A phenylalanine, the first of two side by side in a loop near the end of the chain, was the most distinctive residue of the site on this target, a Rieske domain-containing protein from an unclassified Caldivirga. The binder was a nanobody (VHH). All structures and effects described here were computed, with each outcome decided by how a predicted interface was rated and none by an experiment.

Target sequence, possibly a single domain of the protein: MWIAILSSREVKRGRPYRVQRMGEDMVFWRDGDGKIMALRNYCPHRQALLSQGKVVNGLIQCPYHGFEFDGAGNVVHVPAMGRSQKPPSYLKAKSYTLYEQYGIVWMWYGPGQPEAPPKFFDDLKEGIL

Starting nanobody: EVQLVESGGGLVQPGGSLRLSCAASGRTSSTFFKGWYRQAPGKGRELVAGIFVEFDVTGYADSVKGRFTISRDNAKNTLYLQMNSLRPEDTAVYYCAFILSLFGPGGVANVDYWGQGTLVTVSS

Computed backbone of the complex, before any changes:
């Protein structure tokens, strides 16, 4: 099911935002285009809190060894390896399926494939929130 | 059960103001979204303004931004719509609406409770 997890204004550009809700410890941030992203708040390398890191070039950077993750939870950059080398594929953080509409961040919660994103007003012909 | 009663409609000149009220009675603790809708003659019902209750996030249709303000008084269980700089095209029956469940079947939110409506006429 889709749940309303945050207001959009709580997640600023350029910094991580920690959320503990639904028994999940999560970190939210925005990429370079402003798109909302979230991961489980633990780096898979050494269990450091990702929320204590930085947002670098739209990626979240772990504070311990600087591993940089995309919104899918893949390591895309490791500082010691340089930008041109492929990082280890086995290091993957848990990611979440998100949808942002109406000034609200929505998160898919539950097993299976996500249903279509919320369309609160699909039965209304001309209403826009 | 929730019952919604609107008041404050009437006849007003262009550029005038009105404040609509929606008094709610009954169980209110599970309401997710509260909104004002309107229906002009011969047209469909459209969302004008809304509040996502948990986050206190407000939103407005483009046609009313800057002129209308939605607010609420939780102690009185009342939803308000302050309408300023009214125009003839704002003429409509205005409805208060509550959505209890975030999603209905197929991921579409359905209004659970409607008020009976209050007529706003903007005319010279």
């Amino acid at each position: 099911m889709w749940i309303a997890i945050l207001s959009s204004r709580e997640v600023k550009r350029g910094r991580p935002y920690r959320v503990q809700r639904m028994g999940e410890d999560m970190v939210f941030w925005r990429d370079g285009d402003g798109k909302i992203m979230a991961l489980r708040n633990y780096c898979p390398h050494r269990q450091a809190l990702l929320s204590q890191g930085k947002v670098v070039n739209g990626l979240i950077q772990c504070p311990y060894h600087g591993f940089e993750f995309d919104g899918a939870g893949n390591v895309v950059h490791v500082p010691a390896m340089g930008r041109s080398q492929k990082p280890p594929s086995y290091l993957k953080a848990k990611s979440y399926t998100l949808y942002e509409q109406y000034g609200i961040v929505w998160m898919w919660y539950g097993p299976g494939q996500p249903e279509a994103p919320p369309k609160f007003f699909d039965d209304l012909k001309e209403g826009i929130l | 059960e929730v019952q919604l009663v609107e008041s404050g409609g009437g006849l007003v000149q262009p550029g005038g103001s009105l404040r609509l009220s929606c008094a709610a009675s009954g169980r209110t603790s599970s309401t997710f979204f509260k909104g004002w809708y309107r229906q002009a003659p011969g047209k469909g019902r459209e969302l004008v303004a809304g509040i996502f209750v948990e986050f206190d996030v407000t939103g407005y249709a483009d046609s009313v931004k800057g002129r209308f303000t939605i607010s609420r008084d939780n102690a009185k269980n009342t939803l308000y719509l302050q309408m300023n700089s009214l125009r003839p095209e704002d003429t409509a029956v205005y409805y208060c609406a509550f959505i209890l469940s975030l999603f209905g079947p197929g991921g579409v939110a359905n209004v659970d409770y409607w008020g009976q409506g209050t007529l706003v006429t903007v005319s010279s």

Residues were numbered sequentially along each chain, without an antibody numbering scheme. Each mutant was made from the best design at that point, called the parent, and compared with it.

The first mutant combined F103L and G107A in the binder's CDR3. The starting design had no reliable placement on the target, so neither original residue had contacts that could be trusted. The pair was predicted to be harmless but of no benefit, and the starting design remained the parent. The mutant could not be placed with confidence either, which left no contacts to interpret.

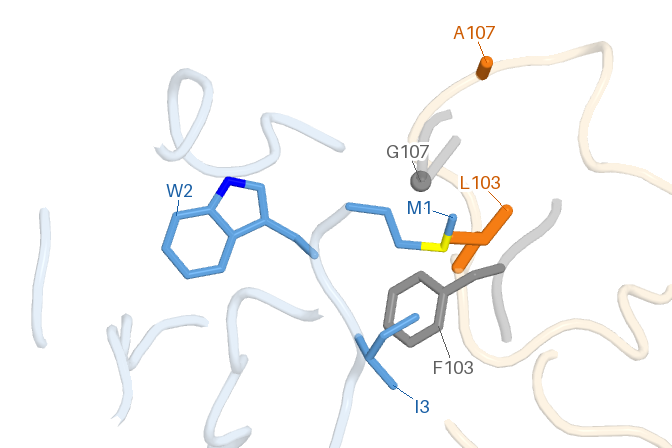
F103L and G107A near target M1, W2 and I3, with the old binder laid onto the new pose, old side chains in gray, new ones in orange and target residues in blue. These views use one predicted model apiece and draw its polar contacts as dashes; the text goes by what most predictions agree on, which may be fewer bonds.

P105N replaced a proline in CDR3 of the same starting design, where it had no assignable partner. The modelled interaction got far stronger, and this mutant became the parent. The nanobody now took a defined position, with its N105 against target P118, K119 and L124 and its neighbouring G106 making a backbone-to-backbone hydrogen bond with target K119. Proline restricts the backbone and has no amide hydrogen, so its removal may have let CDR3 lie along this target loop, with asparagine compact enough to fit there.

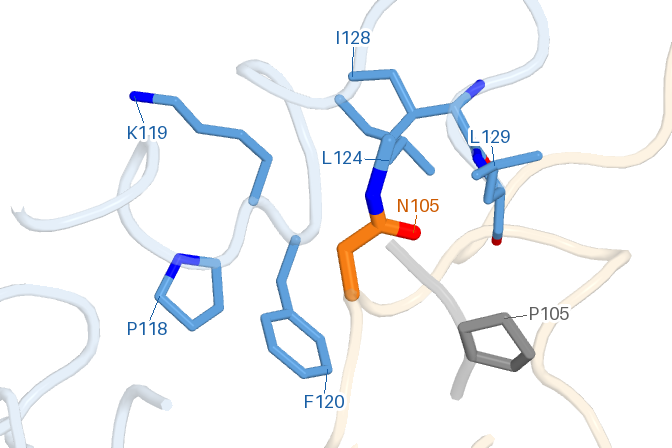
P105N with target P118, K119, F120, L124, I128 and L129, the old binder laid onto the new pose.

G50S in CDR2 was paired with N110M in CDR3. In the parent, G50 only grazed target F121, and N110 had no consistent contact with the target. Together the mutations were expected to reduce affinity greatly, and they were dropped. No dependable binding mode remained. A side chain at binder position 50 may have crowded target F121 or the nearby binder residues, although the methionine could also have been responsible by altering CDR3.

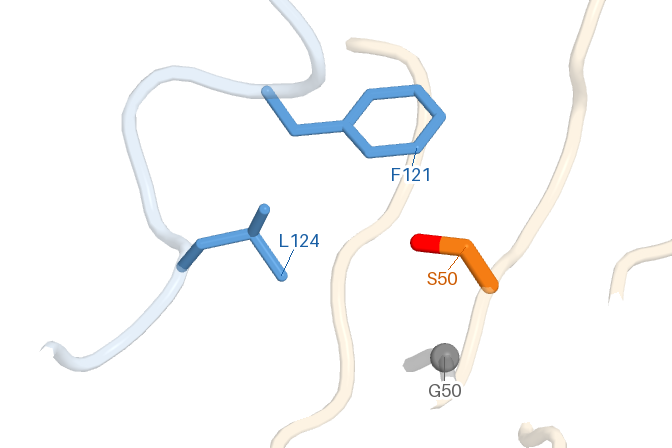
G50S beside target F121 and L124.

N105R put a long, positively charged side chain in place of the binder asparagine that rested on target P118, K119 and L124. It was predicted to be very harmful, and the parent kept N105. The arginine found no stable partner, and the nanobody shifted. Binder A109 came to lie on target F120, but binder F33 and L47 both left that ring, and binder F55 lost its backbone hydrogen bond to target R9. Arginine was probably too large for the space, and its charge may have been unwelcome beside target K119.

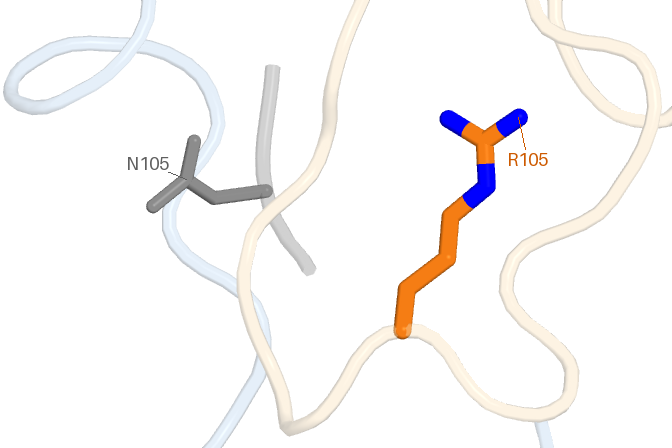
N105R, with the old binder laid onto the new pose and no target residue near enough to be drawn.

The next mutant changed two adjacent CDR3 residues, N105F and G106V. The asparagine had lain against target P118, K119 and L124, while the glycine was hydrogen bonded to the backbone of target K119. The modelled interaction became much weaker, so neither mutation was kept. The nanobody no longer had a convincing position. Added bulk where the two backbones ran close together was a plausible cause, but this mutant alone could not apportion the blame.

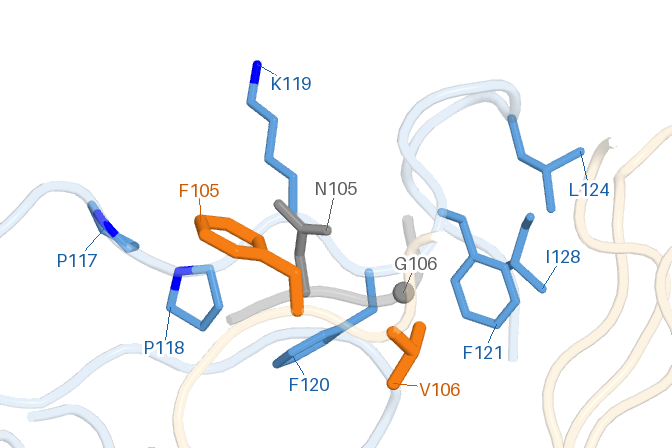
N105F and G106V with target P117 through F121, L124 and I128.

F52H altered a CDR2 phenylalanine that sat among target Y102, I104, W106 and F120. A large reduction in affinity was expected, and the parent was unchanged. With histidine there, the complex could not be modelled with confidence. These target residues formed an aromatic and aliphatic patch, and the smaller, more polar imidazole presumably covered it less well and cost more to remove from water.

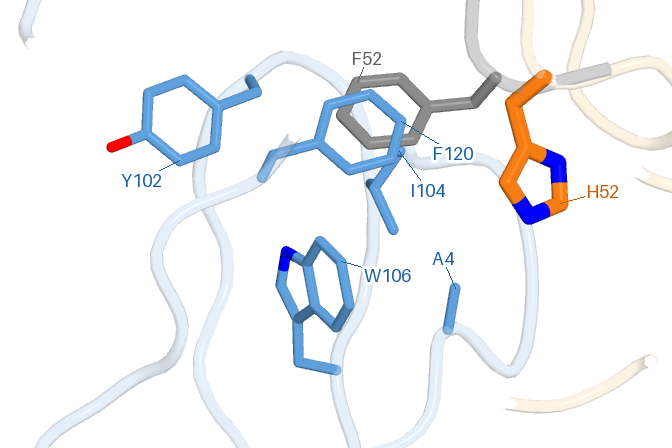
F52H among target A4, Y102, I104, W106 and F120.

G107L added a branched hydrophobic side chain to a CDR3 glycine that just brushed target L124. The mutation was predicted to be strongly harmful and was discarded. The placement of the binder became uncertain, so no new contacts could be assigned. The glycine's slight contact did little to explain the loss, and its small size or backbone freedom may have mattered more. The earlier G107A was no real test of this idea, since it came in a design with no defined interface to lose.

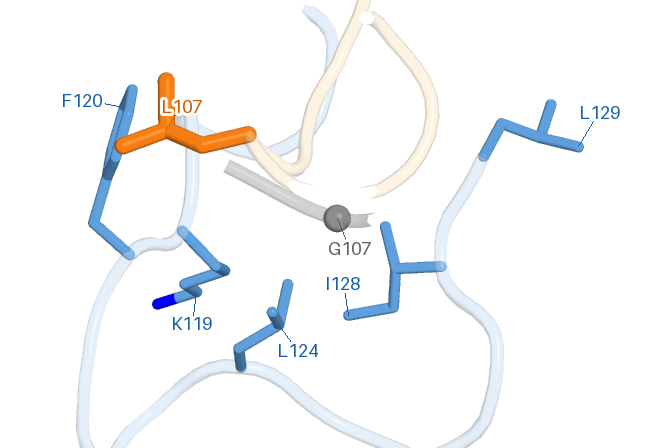
G107L laid onto the parent's pose, with target K119, F120, L124, I128 and L129.

F52Y added a single hydroxyl to the binder ring lodged against target Y102, I104, W106 and F120. The modelled interaction got far weaker, and phenylalanine stayed. As with histidine, no trustworthy pose emerged. Tyrosine is usually a conservative replacement, but in a closely packed hydrophobic patch its hydroxyl needs both room and a hydrogen bond partner, and here it may have had neither.

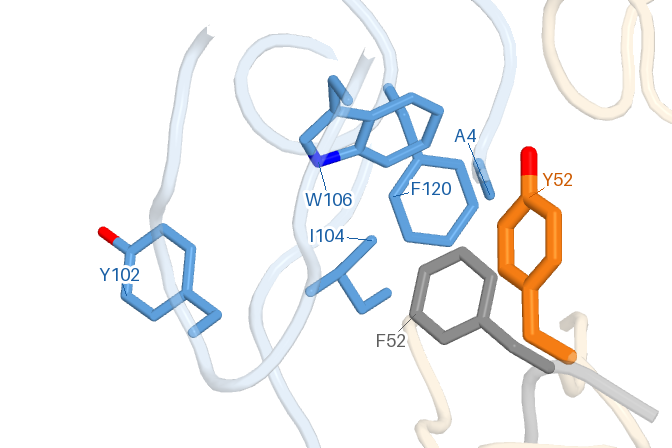
F52Y with target A4, Y102, I104, W106 and F120.

G106R replaced the CDR3 glycine whose backbone bonded to that of target K119. This was expected to reduce affinity sharply, and it was not carried forward. The arginine made no lasting contact, the bond to target K119 disappeared, and the nanobody moved. Binder D62 also lost its contacts with target D122, which had included a backbone hydrogen bond and a close approach of like charges. Glycine can adopt backbone angles that are strained for other residues, and the pairing with the target loop may have depended on that.

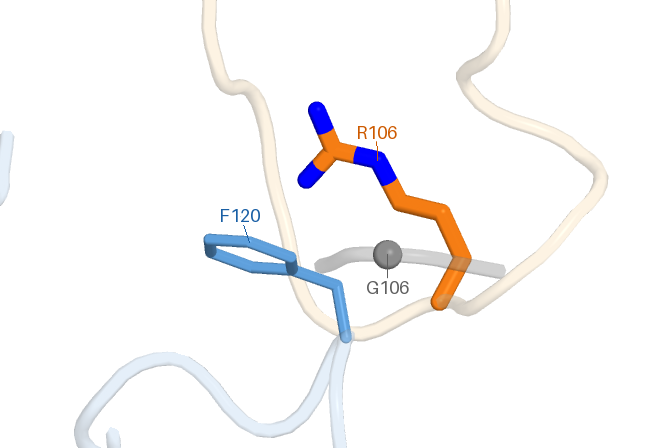
G106R and target F120, with the old binder laid onto the new pose.

G106V was then made alone, at the same binder glycine that paired with target K119. It too was predicted to be very harmful, leaving the parent as it was. The mutant had no well-defined position on the target. Valine here was therefore enough to account for the result of the earlier double mutant, and the effect of N105F remained unknown. The failure of two such different side chains, valine and arginine, suggested a need for glycine itself.

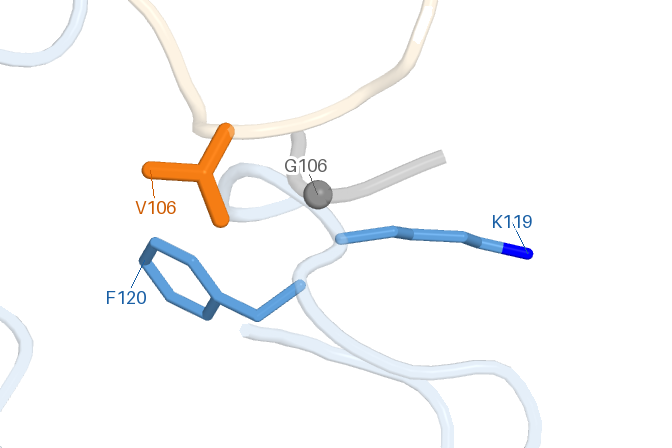
G106V next to target K119 and F120.

F52V in CDR2 came together with L102H in CDR3. Binder F52 had been seated on target Y102, I104, W106 and F120, whereas binder L102 made only glancing contact with target W2 and W106. The modelled interaction weakened greatly, and both mutations were dropped. The complex was too uncertain to show new contacts. Loss of the phenyl ring was the likelier cause, given the other results at binder position 52, though a contribution from the histidine could not be excluded.

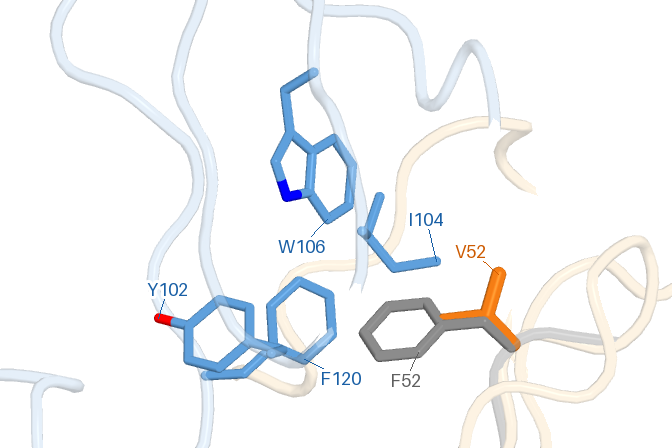
F52V laid onto the parent's pose, with target Y102, I104, W106 and F120.

G59V in CDR2 and L102N in CDR3 changed two lightly engaged residues. Binder G59 had skimmed target F121, and binder L102 had scarcely reached target W2 and W106. The pair was expected to enhance affinity, and this mutant became the parent, with P105N retained. Binder V59 packed against target Y102 and F121, while binder N102 formed a backbone-to-backbone hydrogen bond with target A4. Binder A61 also settled onto target F121, and binder D62 parted from target D122, giving up a hydrogen bond but separating two negative charges. Better cover of the aromatic rings, the new bond to the target strand and relief of repulsion could each have helped, and neither mutation was tested alone.

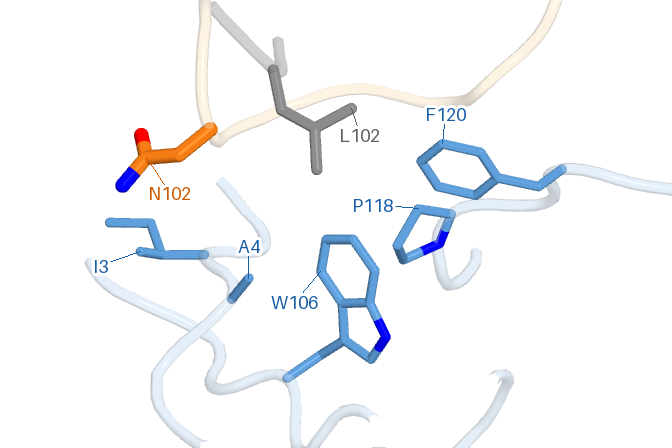
L102N with target I3, A4, W106, P118 and F120.

F52P, made in this new parent, put proline in place of the binder ring that contacted target Y102, I104, W106 and F120. Predicted affinity fell steeply, and the mutation was rejected. Once more the nanobody could not be reliably placed. Proline removed the aromatic surface and may also have distorted CDR2. Taken with histidine, tyrosine and valine, it pointed to a position that required a large, wholly nonpolar ring.

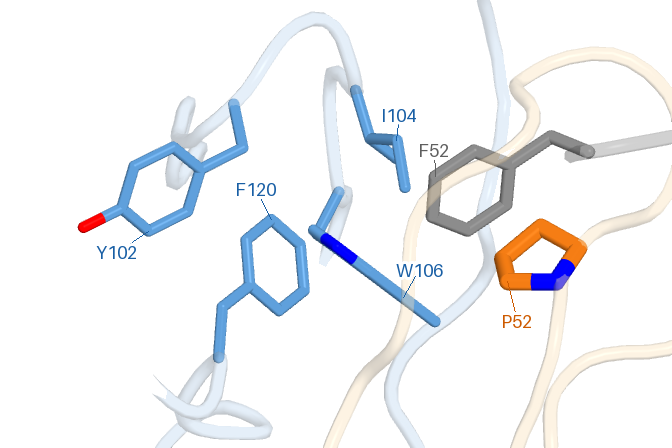
F52P facing target Y102, I104, W106 and F120.

F55R changed another CDR2 phenylalanine, which lay across target A4, I5, L6, S7 and I104 and made a backbone hydrogen bond to target R9. The substitution was predicted to be severely harmful, so F55 was retained. No credible arrangement of the complex was found. Arginine was probably a poor substitute on this mostly hydrophobic stretch of strand, and it would have brought positive charge close to target R9 and R21.

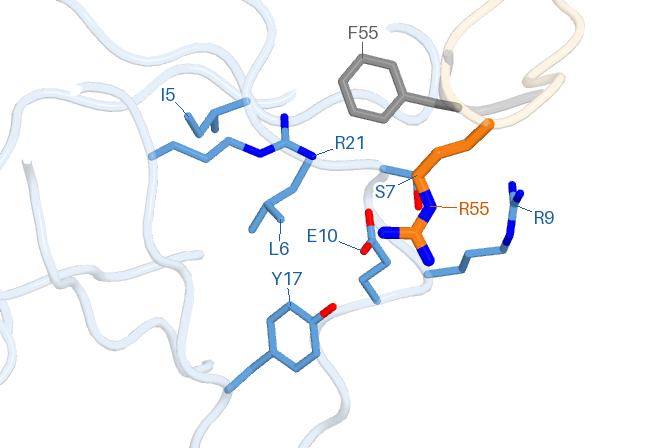
F55R laid onto the parent's pose, with target I5, L6, S7, R9, E10, Y17 and R21.

F103N exchanged a CDR3 phenylalanine that leaned on target M1 for a smaller, polar residue. The modelled interaction got stronger, and the mutation was kept. Binder N103 itself only grazed target M1 and W2, but its neighbour changed. Binder N102 now packed against target I3 and A4, and traded its backbone-to-backbone bond for a side-chain hydrogen bond to the backbone of target A4. The benefit thus seemed indirect, with removal of the bulky ring perhaps allowing CDR3 to fit the target's first strand more closely.

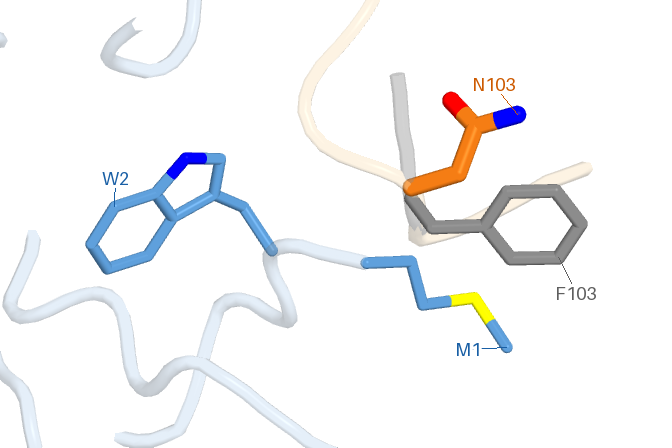
F103N beside target M1 and W2.

This last mutant was the best design overall. It carried G59V, L102N, F103N and P105N, had a confidently predicted interface, and was expected to bind far more strongly than the starting nanobody.

Final sequence: EVQLVESGGGLVQPGGSLRLSCAASGRTSSTFFKGWYRQAPGKGRELVAGIFVEFDVTVYADSVKGRFTISRDNAKNTLYLQMNSLRPEDTAVYYCAFILSNNGNGGVANVDYWGQGTLVTVSS

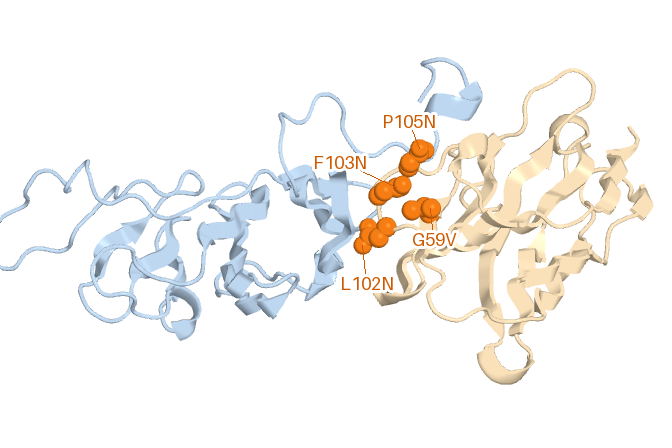
The whole final complex, with the target in pale blue, the binder in pale orange and the side chains that differ from the start as orange spheres.

The predictions favored a binder that covered the target's hydrophobic surface at Y102, I104, W106, F120 and F121 with closely fitting nonpolar side chains. Phenylalanine was preferred at binder position 52, in the middle of that patch, and at 55, along the target's first strand. Around them, binder F32 lay on target A4 and W106, binder F33 and L47 on target F120, and binder V57 on target G103 and I104. The small hydrophobic binder residues V59 and A61 covered target F121, and binder E54 added a salt bridge to target R21.

In CDR3 the predictions favored compact residues and hydrogen bonds to the target backbone. That meant asparagine at binder positions 102, 103 and 105, although 103 and 105 were not among the main final contacts and may have served chiefly to shape the loop. It also meant keeping glycine at binder position 106, bonded to target K119, and probably at 107. Binder G104, never mutated, bonded to the backbones of target W2 and K119. The choices to avoid in the binder were proline at 105, arginine at 55, 105 or 106, added bulk at 106 or 107, and replacement of F52, even by tyrosine.